Student: The target is the tellurite resistance protein TerB: MFGMFKKKARKAVAEVKKMENRDAVEATVWGAYAIAYADGTCDAKEIAVLEKTISALPAFSPFAGEVAQMSSNIRARYEASPRSANAQAYRELSDVAGTSDAVDVLCLCLDIADQDGIGEEEEVTLKKIAQSLQLSLDQYL

The starting design is this nanobody: QVQLVESGGALVQPGGSLRLSCAASGFTVRDRAMRWYRQAPGKEREWVAGMTPRTGRTSYEDSVKGRFTISRDDARNTVYLQMNSLKPEDTAVYYCNVFVNREYWGQGTQVTVSS

A model of the two together, with the target as the first chain:
Amino acid sequence: MFGMFKKKARKAVAEVKKMENRDAVEATVWGAYAIAYADGTCDAKEIAVLEKTISALPAFSPFAGEVAQMSSNIRARYEASPRSANAQAYRELSDVAGTSDAVDVLCLCLDIADQDGIGEEEEVTLKKIAQSLQLSLDQYL
Amino acid sequence: QVQLVESGGALVQPGGSLRLSCAASGFTVRDRAMRWYRQAPGKEREWVAGMTPRTGRTSYEDSVKGRFTISRDDARNTVYLQMNSLKPEDTAVYYCNVFVNREYWGQGTQVTVSS
């Protein structure tokens, strides 16, 4: 597998393009939490790191004033029920399918997952994210 | 099996219009994100337009906004690309695209804009 090709494409997208669509930003935040909960649980320290990562993404700067509230709302859903929250996450991602933002959402989710290396549980989750966006994951790995 | 067949490509003058069709079988176009791509000579294939499942919200690459319109006819299981105010830089092979269980492409239809 040629990880250099996928990493170059993801980094270029994140560094150049700012997201202009609130629903696409929110879908990415949903995807980030699905990845964080890929093995079923996520502790408070891991959540704090995730939320710092999300808030620092340059792609989200047009919505910097809203990202904290998105994270807080989504975190509350995951704390109440990870299974129900995952179902919502994939619905929110599917609403981005076919838009100009879909590739950016997938690439940002891959970048977030790749920070600590992509394990087996994260790969399963990334496949579900890609399927919801109706994109071929293999083209971006 | 999933199949996409594009048609409607032609030679047109700058400022002209064309409507491309993508006849789909093996899946319901309403249930999938439907996309148009194009590939100009010597260039990589690029995304042009897309439509979300069900609600049919549309989006476009910046260079075609206001000139191109993607639409779908659910009864005929067909997707269209209306191309107005055509320019020489729109010259390309145009492809319809869908993901079902994997990515599928049509064979493409040639659009040539030349005076």
């Amino acid at each position: 597998m040629f990880g250099m090709f996928k990493k170059k494409a993801r980094k270029a997208v994140a560094e150049v393009k700012k997201m202009e669509n609130r629903d696409a930003v929110e879908a990415t935040v949903w995807g980030a939490y699905a990845i964080a909960y890929a093995d079923g649980t996520c502790d408070a320290k891991e959540i704090a790191v995730l939320e710092k990562t999300i808030s620092a993404l340059p792609a989200f700067s047009p919505f910097a004033g809203e990202v904290a509230q998105m994270s807080s709302n989504i975190r509350a859903r995951y704390e109440a029920s990870p299974r129900s929250a995952n179902a919502q996450a994939y619905r929110e991602l599917s609403d981005v399918a076919g838009t100009s933002d879909a590739v950016d959402v997938l690439c940002l989710c891959l970048d977030i997952a790749d920070q600590d290396g992509i394990g087996e549980e994260e790969e399963v989750t990334l496949k579900k994210i890609a399927q919801s966006l109706q994109l071929s994951l293999d083209q971006y790995l | 099996q999933v199949q996409l067949v594009e048609s409607g490509g032609a030679l047109v003058q700058p400022g002209g219009s064309l409507r491309l069709s993508c006849a789909a079988s093996g899946f319901t176009v309403r249930d999938r994100a439907m996309r148009w791509y194009r590939q100009a000579p010597g260039k990589e294939r690029e995304w042009v337009a897309g439509m979300t499942p069900r609600t049919g919200r549309t989006s476009y690459e910046d260079s075609v906004k206001g000139r191109f319109t993607i639409s779908r006819d659910d009864a005929r299981n067909t997707v269209y690309l209306q191309m107005n105010s055509l320019k020489p830089e729109d010259t390309a092979v145009y492809y319809c695209n869908v993901f079902v269980n994997r990515e599928y492409w049509g064979q493409g239809t040639q659009v040539t804009v030349s005076s």

How does it sit on the target?

Tutor: Every structure and effect on binding here is a computed prediction, with no laboratory measurement behind it. Numbering runs sequentially along each chain, without an antibody scheme.

The nanobody mainly covers two target loops. At the first, binder Met51 makes a backbone-to-backbone hydrogen bond with Gly98, Trp47 rests against Ser100, and Ser59 lies against Thr99 and Ser100, bonding to the latter's backbone. At the second, binder Arg35 hydrogen bonds to the backbone of Leu133 and Gln134, while Phe99 covers Gln134, Leu135 and Ser136. Binder Ala33 spans both, touching Ala97 and Gln134 and bonding to Gln134 through its own backbone. On neighbouring helices, binder Arg57 bonds to the backbone of target Asp95, and Glu103 to target Gln139.

Student: Is D31G together with G50A likely to harm binding?

Tutor: Yes, it is predicted to be very harmful, so the starting design stays. Binder Asp31 in CDR1 only grazes target Gln134, as Gly50 in CDR2 does target Gly98, yet the variant cannot be placed reliably. Position 50 may lack room for a side chain, or losing Asp31 may unsettle CDR1.

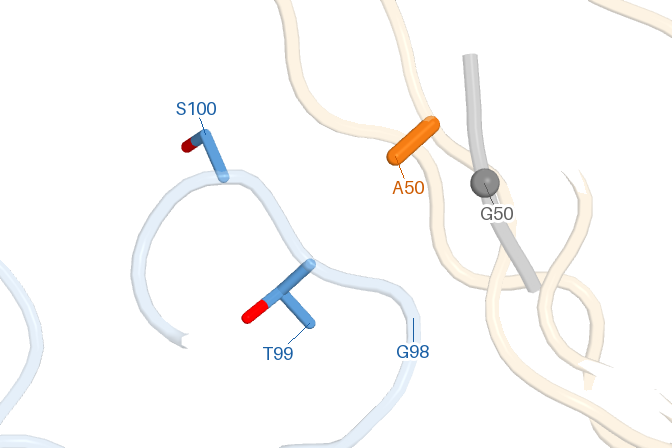
G50A near target Gly98, Thr99 and Ser100, with the old side chain gray, the new one orange and target residues blue. These views use one predicted model apiece and draw its polar contacts as dashes; the text follows the consensus of the predictions, so the two can differ.

Student: How would D31S with G50N change the interaction?

Tutor: It would be expected to weaken it greatly. The same light contacts give way to an uncertain placement. Both designs remove Asp31 and enlarge Gly50, so neither tells us which position is responsible.

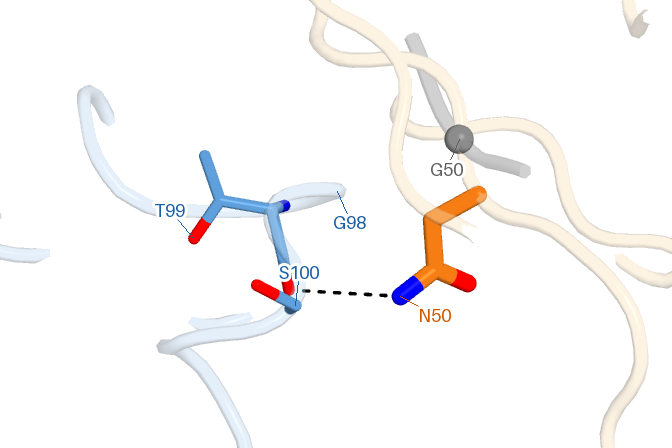
G50N beside target Gly98, Thr99 and Ser100.

Student: Is binding preserved in the M51T variant?

Tutor: Preserved and improved, by prediction, and this becomes the current lead. In CDR2, Thr51 gives up methionine's backbone bond to target Gly98 and only brushes Ala97 and Gly98, but binder Trp47 now also lies against target Thr99. Perhaps the shorter, branched side chain lets the surrounding surface settle better.

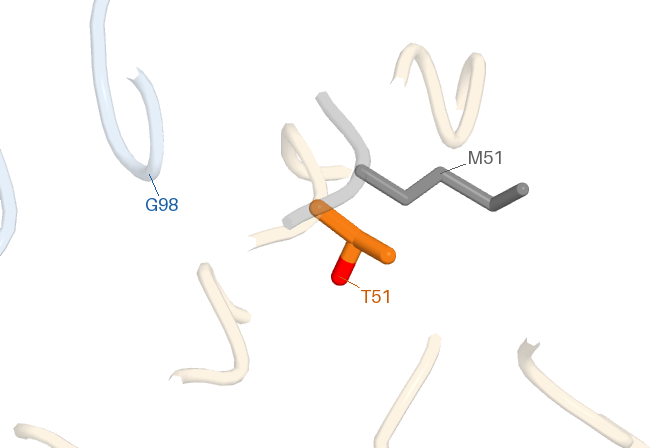
M51T with target Gly98.

Student: What does V100I do to the strength of the complex?

Tutor: Nothing notable is predicted, and the mutation is not kept. Neither valine nor isoleucine at this CDR3 position keeps a steady hold on the target, so the extra carbon seems to have little to do.

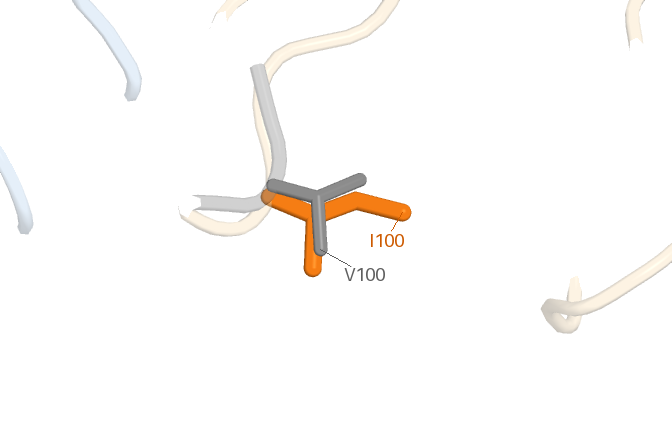
V100I, with no target residue close enough to draw.

Student: Is P53K with N101R likely to be harmful?

Tutor: Yes, the predicted loss is large. Binder Pro53 in CDR2 rests on target Ala97, while Asn101 in CDR3 has no lasting contact. With two long, positive side chains in their place, no dependable binding arrangement emerges. The proline is the more obvious suspect, though this pair alone cannot establish that.

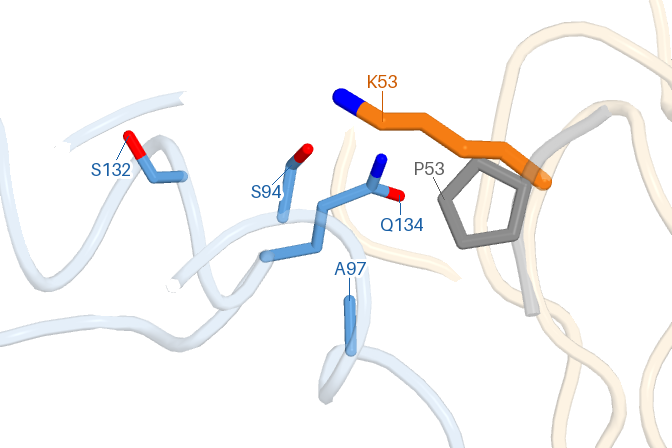
P53K laid onto the earlier design's pose, near target Ser94, Ala97, Ser132 and Gln134.

Student: How would A33V change the interaction?

Tutor: It would weaken it sharply in the model. Binder Ala33 in CDR1 fits against target Ala97 and Gln134, and with valine the nanobody has no clear seat. Two extra methyl groups probably crowd a spot where the backbone must come close enough to bond with Gln134.

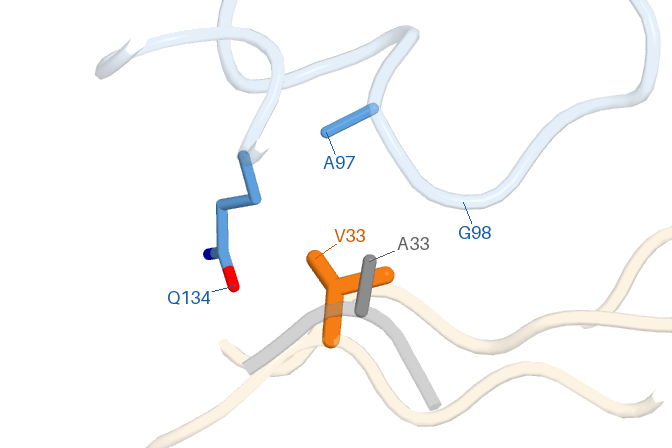
A33V among target Ala97, Gly98 and Gln134.

Student: Is binding preserved with T51Y?

Tutor: No, predicted binding is reduced, and Thr51 stays. Threonine skims target Ala97 and Gly98, whereas the tyrosine variant's position is uncertain. Since threonine does better than both methionine and tyrosine, a compact residue may suit this part of CDR2, possibly by shaping the binder itself.

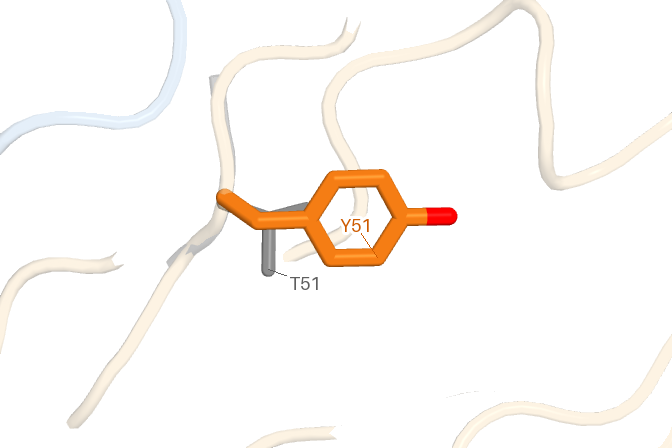
T51Y, with no target residue near enough to show.

Student: What does A33D do to the strength of the complex?

Tutor: It is predicted to weaken it severely. Alanine's fit against target Ala97 and Gln134 gives way to no trustworthy arrangement. Burying a charge is usually costly, but uncharged valine also does poorly, so limited space is the simpler explanation for both.

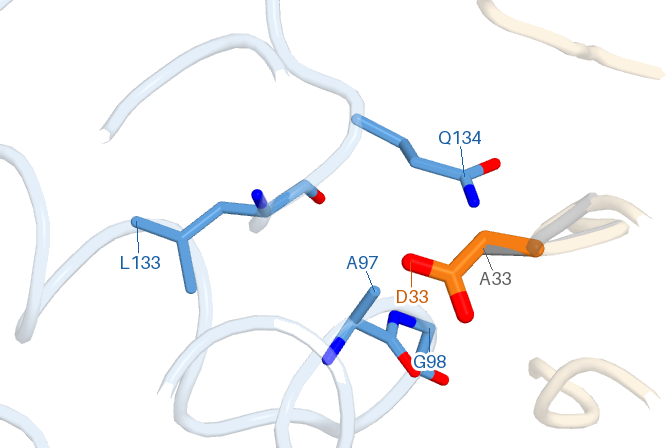
A33D laid onto the earlier design's pose, with target Ala97, Gly98, Leu133 and Gln134.

Student: Is R57L likely to hurt binding?

Tutor: Yes, it is expected to hurt a great deal. Binder Arg57 in CDR2 hydrogen bonds to the backbone of target Asp95, and the leucine variant has no well-defined placement. Leucine's side chain is shorter and cannot donate a hydrogen bond, which suggests that arginine's reach and polar tip matter.

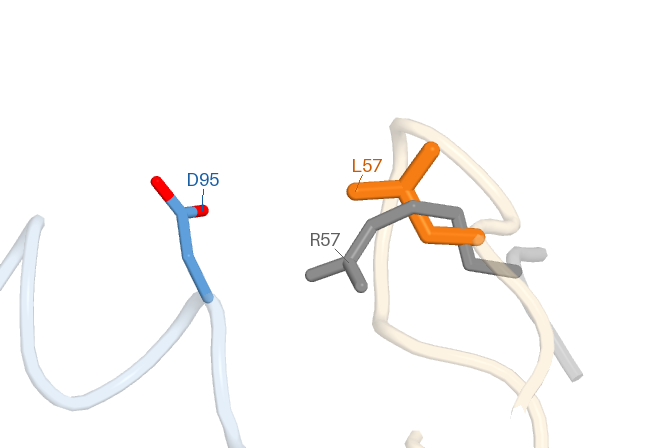
R57L with target Asp95.

Student: How would P53K alone change the interaction?

Tutor: It would greatly weaken the modelled interaction. Without proline against target Ala97, the placement is again unreliable, so this mutation does damage even without N101R. Proline's rigid ring may both shape CDR2 and offer a compact nonpolar surface, roles that flexible, charged lysine fills poorly.

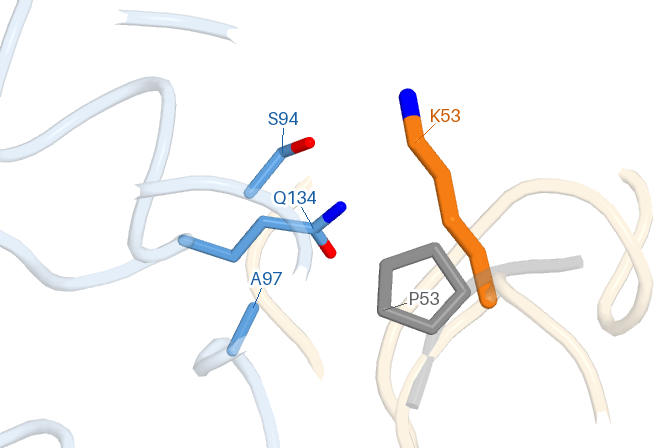
P53K laid onto the earlier design's pose, beside target Ser94, Ala97 and Gln134.

Student: Is binding preserved when R35Q is combined with T51V?

Tutor: No, it is predicted to be reduced, so the current lead still carries only M51T. In CDR1, Gln35 leans on target Gly98 instead of making arginine's bonds to the backbone of Leu133 and Gln134. Val51 grazes the same residues as threonine. Binder Phe99 gains a backbone bond to Gln134, but Ala33 loses its packing against Gln134, and Pro53 against Ala97. Losing arginine's bonds is a plausible cause, although the two mutations are not separated.

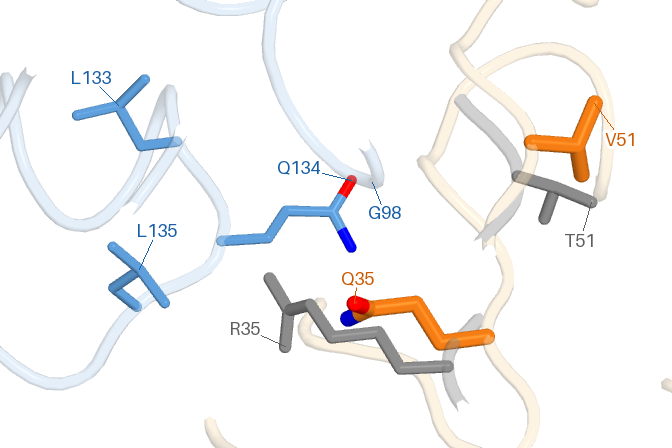
R35Q and T51V with target Gly98, Leu133, Gln134 and Leu135.

Student: What does S59D do to the strength of the complex?

Tutor: It strengthens the predicted complex greatly and joins M51T in the current lead. In CDR2, Ser59 touches target Thr99 and bonds to the backbone of Ser100. Asp59 keeps both contacts, presses against Ser100 and makes a further hydrogen bond to it. A carboxylate is a good acceptor for backbone amides and serine hydroxyls, which apparently outweighs the like charge of nearby target Asp101.

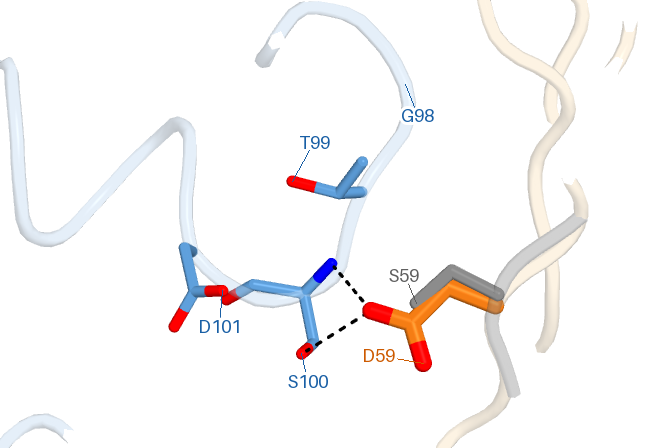
S59D beside target Gly98, Thr99, Ser100 and Asp101.

Student: Is D59S with F99V likely to be harmful?

Tutor: Yes, very harmful by prediction. Serine gives back aspartate's gain, while valine removes the CDR3 ring that lies across target Gln131, Gln134, Leu135 and Ser136. The reversal alone could explain a large drop. However, this variant has no reliable placement, whereas the earlier lead with Ser59 has one, suggesting that Phe99 contributes too.

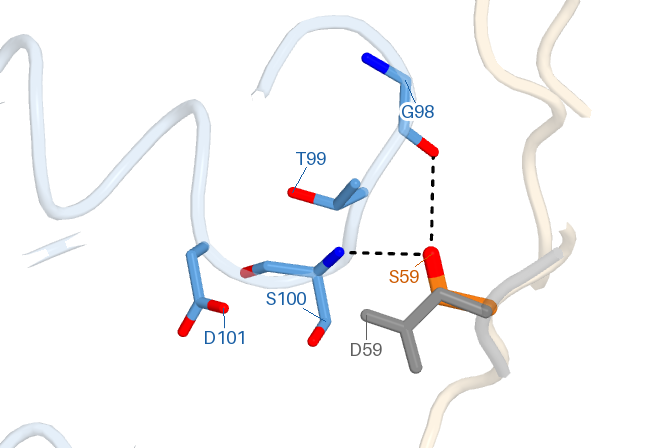
D59S near target Gly98, Thr99, Ser100 and Asp101.

Student: How would V100I change the interaction now that Asp59 is present?

Tutor: It likely wouldn't change predicted binding, and Val100 stays. Binder Ile100 makes a backbone hydrogen bond to target Gln131 where valine has no steady contact, but that new bond brings no evident benefit.

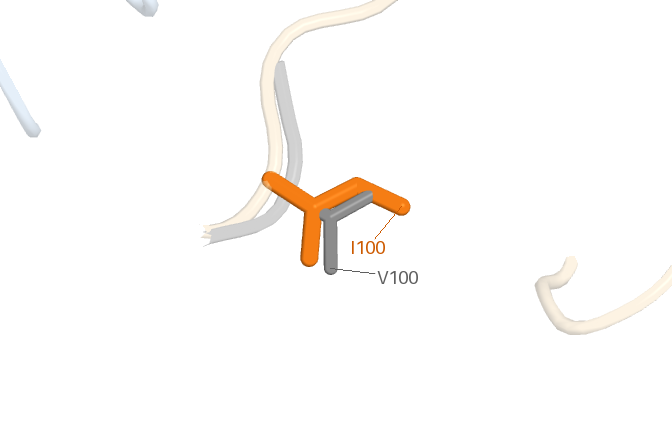
V100I, with no target residue within drawing range.

Student: Is binding preserved with D59S and F99L?

Tutor: No, it is predicted to fall steeply, and the current lead stands. Aspartate's added bond to target Ser100 and the ring over the Gln134 loop are both removed, leaving the placement uncertain. Leucine is hydrophobic but may be a poor substitute for a flat aromatic face. Its share of the loss is again entangled with D59S.

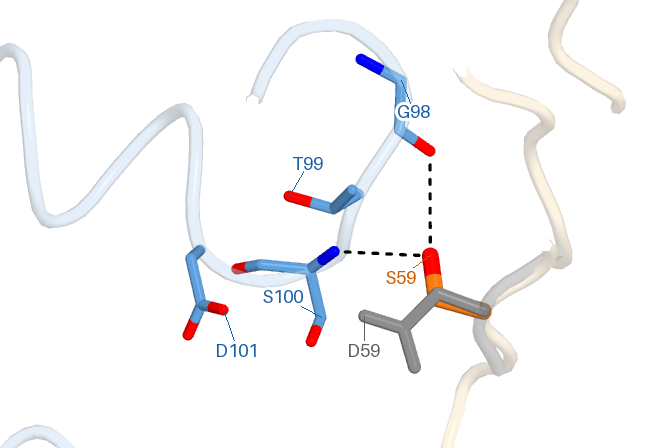
D59S with target Gly98, Thr99, Ser100 and Asp101.

Student: What do R32S and E103D do to the strength of the complex?

Tutor: They are predicted to strengthen it, and both are kept. In CDR1, Ser32 grazes target Gln134 just as arginine does, and in CDR3, Asp103 retains glutamate's bond to target Gln139. The new hydrogen bonds lie elsewhere: binder Asp31 and Val100 make backbone bonds to target Gln134 and Gln131 respectively, and binder Arg54 reaches target Ser94. Shorter side chains may let the loops settle closer, but neither mutation can be credited alone.

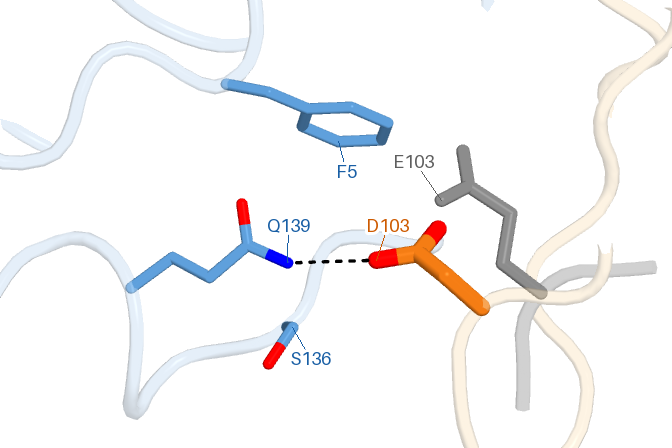
E103D with target Phe5, Ser136 and Gln139.

Student: Which design is best overall?

Tutor: The one carrying R32S, M51T, S59D and E103D, which has a confidently modelled interface and far better predicted binding than the start: QVQLVESGGALVQPGGSLRLSCAASGFTVRDSAMRWYRQAPGKEREWVAGTTPRTGRTDYEDSVKGRFTISRDDARNTVYLQMNSLKPEDTAVYYCNVFVNRDYWGQGTQVTVSS

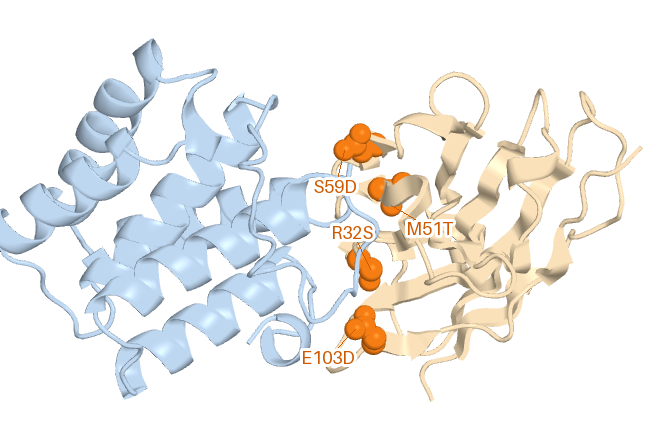
The whole final complex, with the target pale blue, the binder pale orange and side chains that differ from the start as orange spheres.

Student: So what does this target want from a binder?

Tutor: The predictions favor a close fit over its Ala97 to Ser100 and Gln134 to Ser136 loops, with hydrogen bonds to exposed backbone. On the binder, that means aspartate at 59 facing target Ser100, a tiny alanine at 33, proline at 53, compact threonine at 51, and a long donor such as arginine at 57 and probably 35. Trp47 and Phe99 supply aromatic packing, and framework Glu44 forms a salt bridge with target Lys6, though none of these is changed on its own. Ser32 and Asp103 are favored as a pair, while isoleucine at 100 adds nothing evident.

The predictions argue against larger residues at 33, tyrosine at 51, lysine at 53 and leucine at 57. With less certainty about the individual cause, they also discourage changing Asp31 and Gly50 together, shortening Arg35 or giving up the ring of Phe99.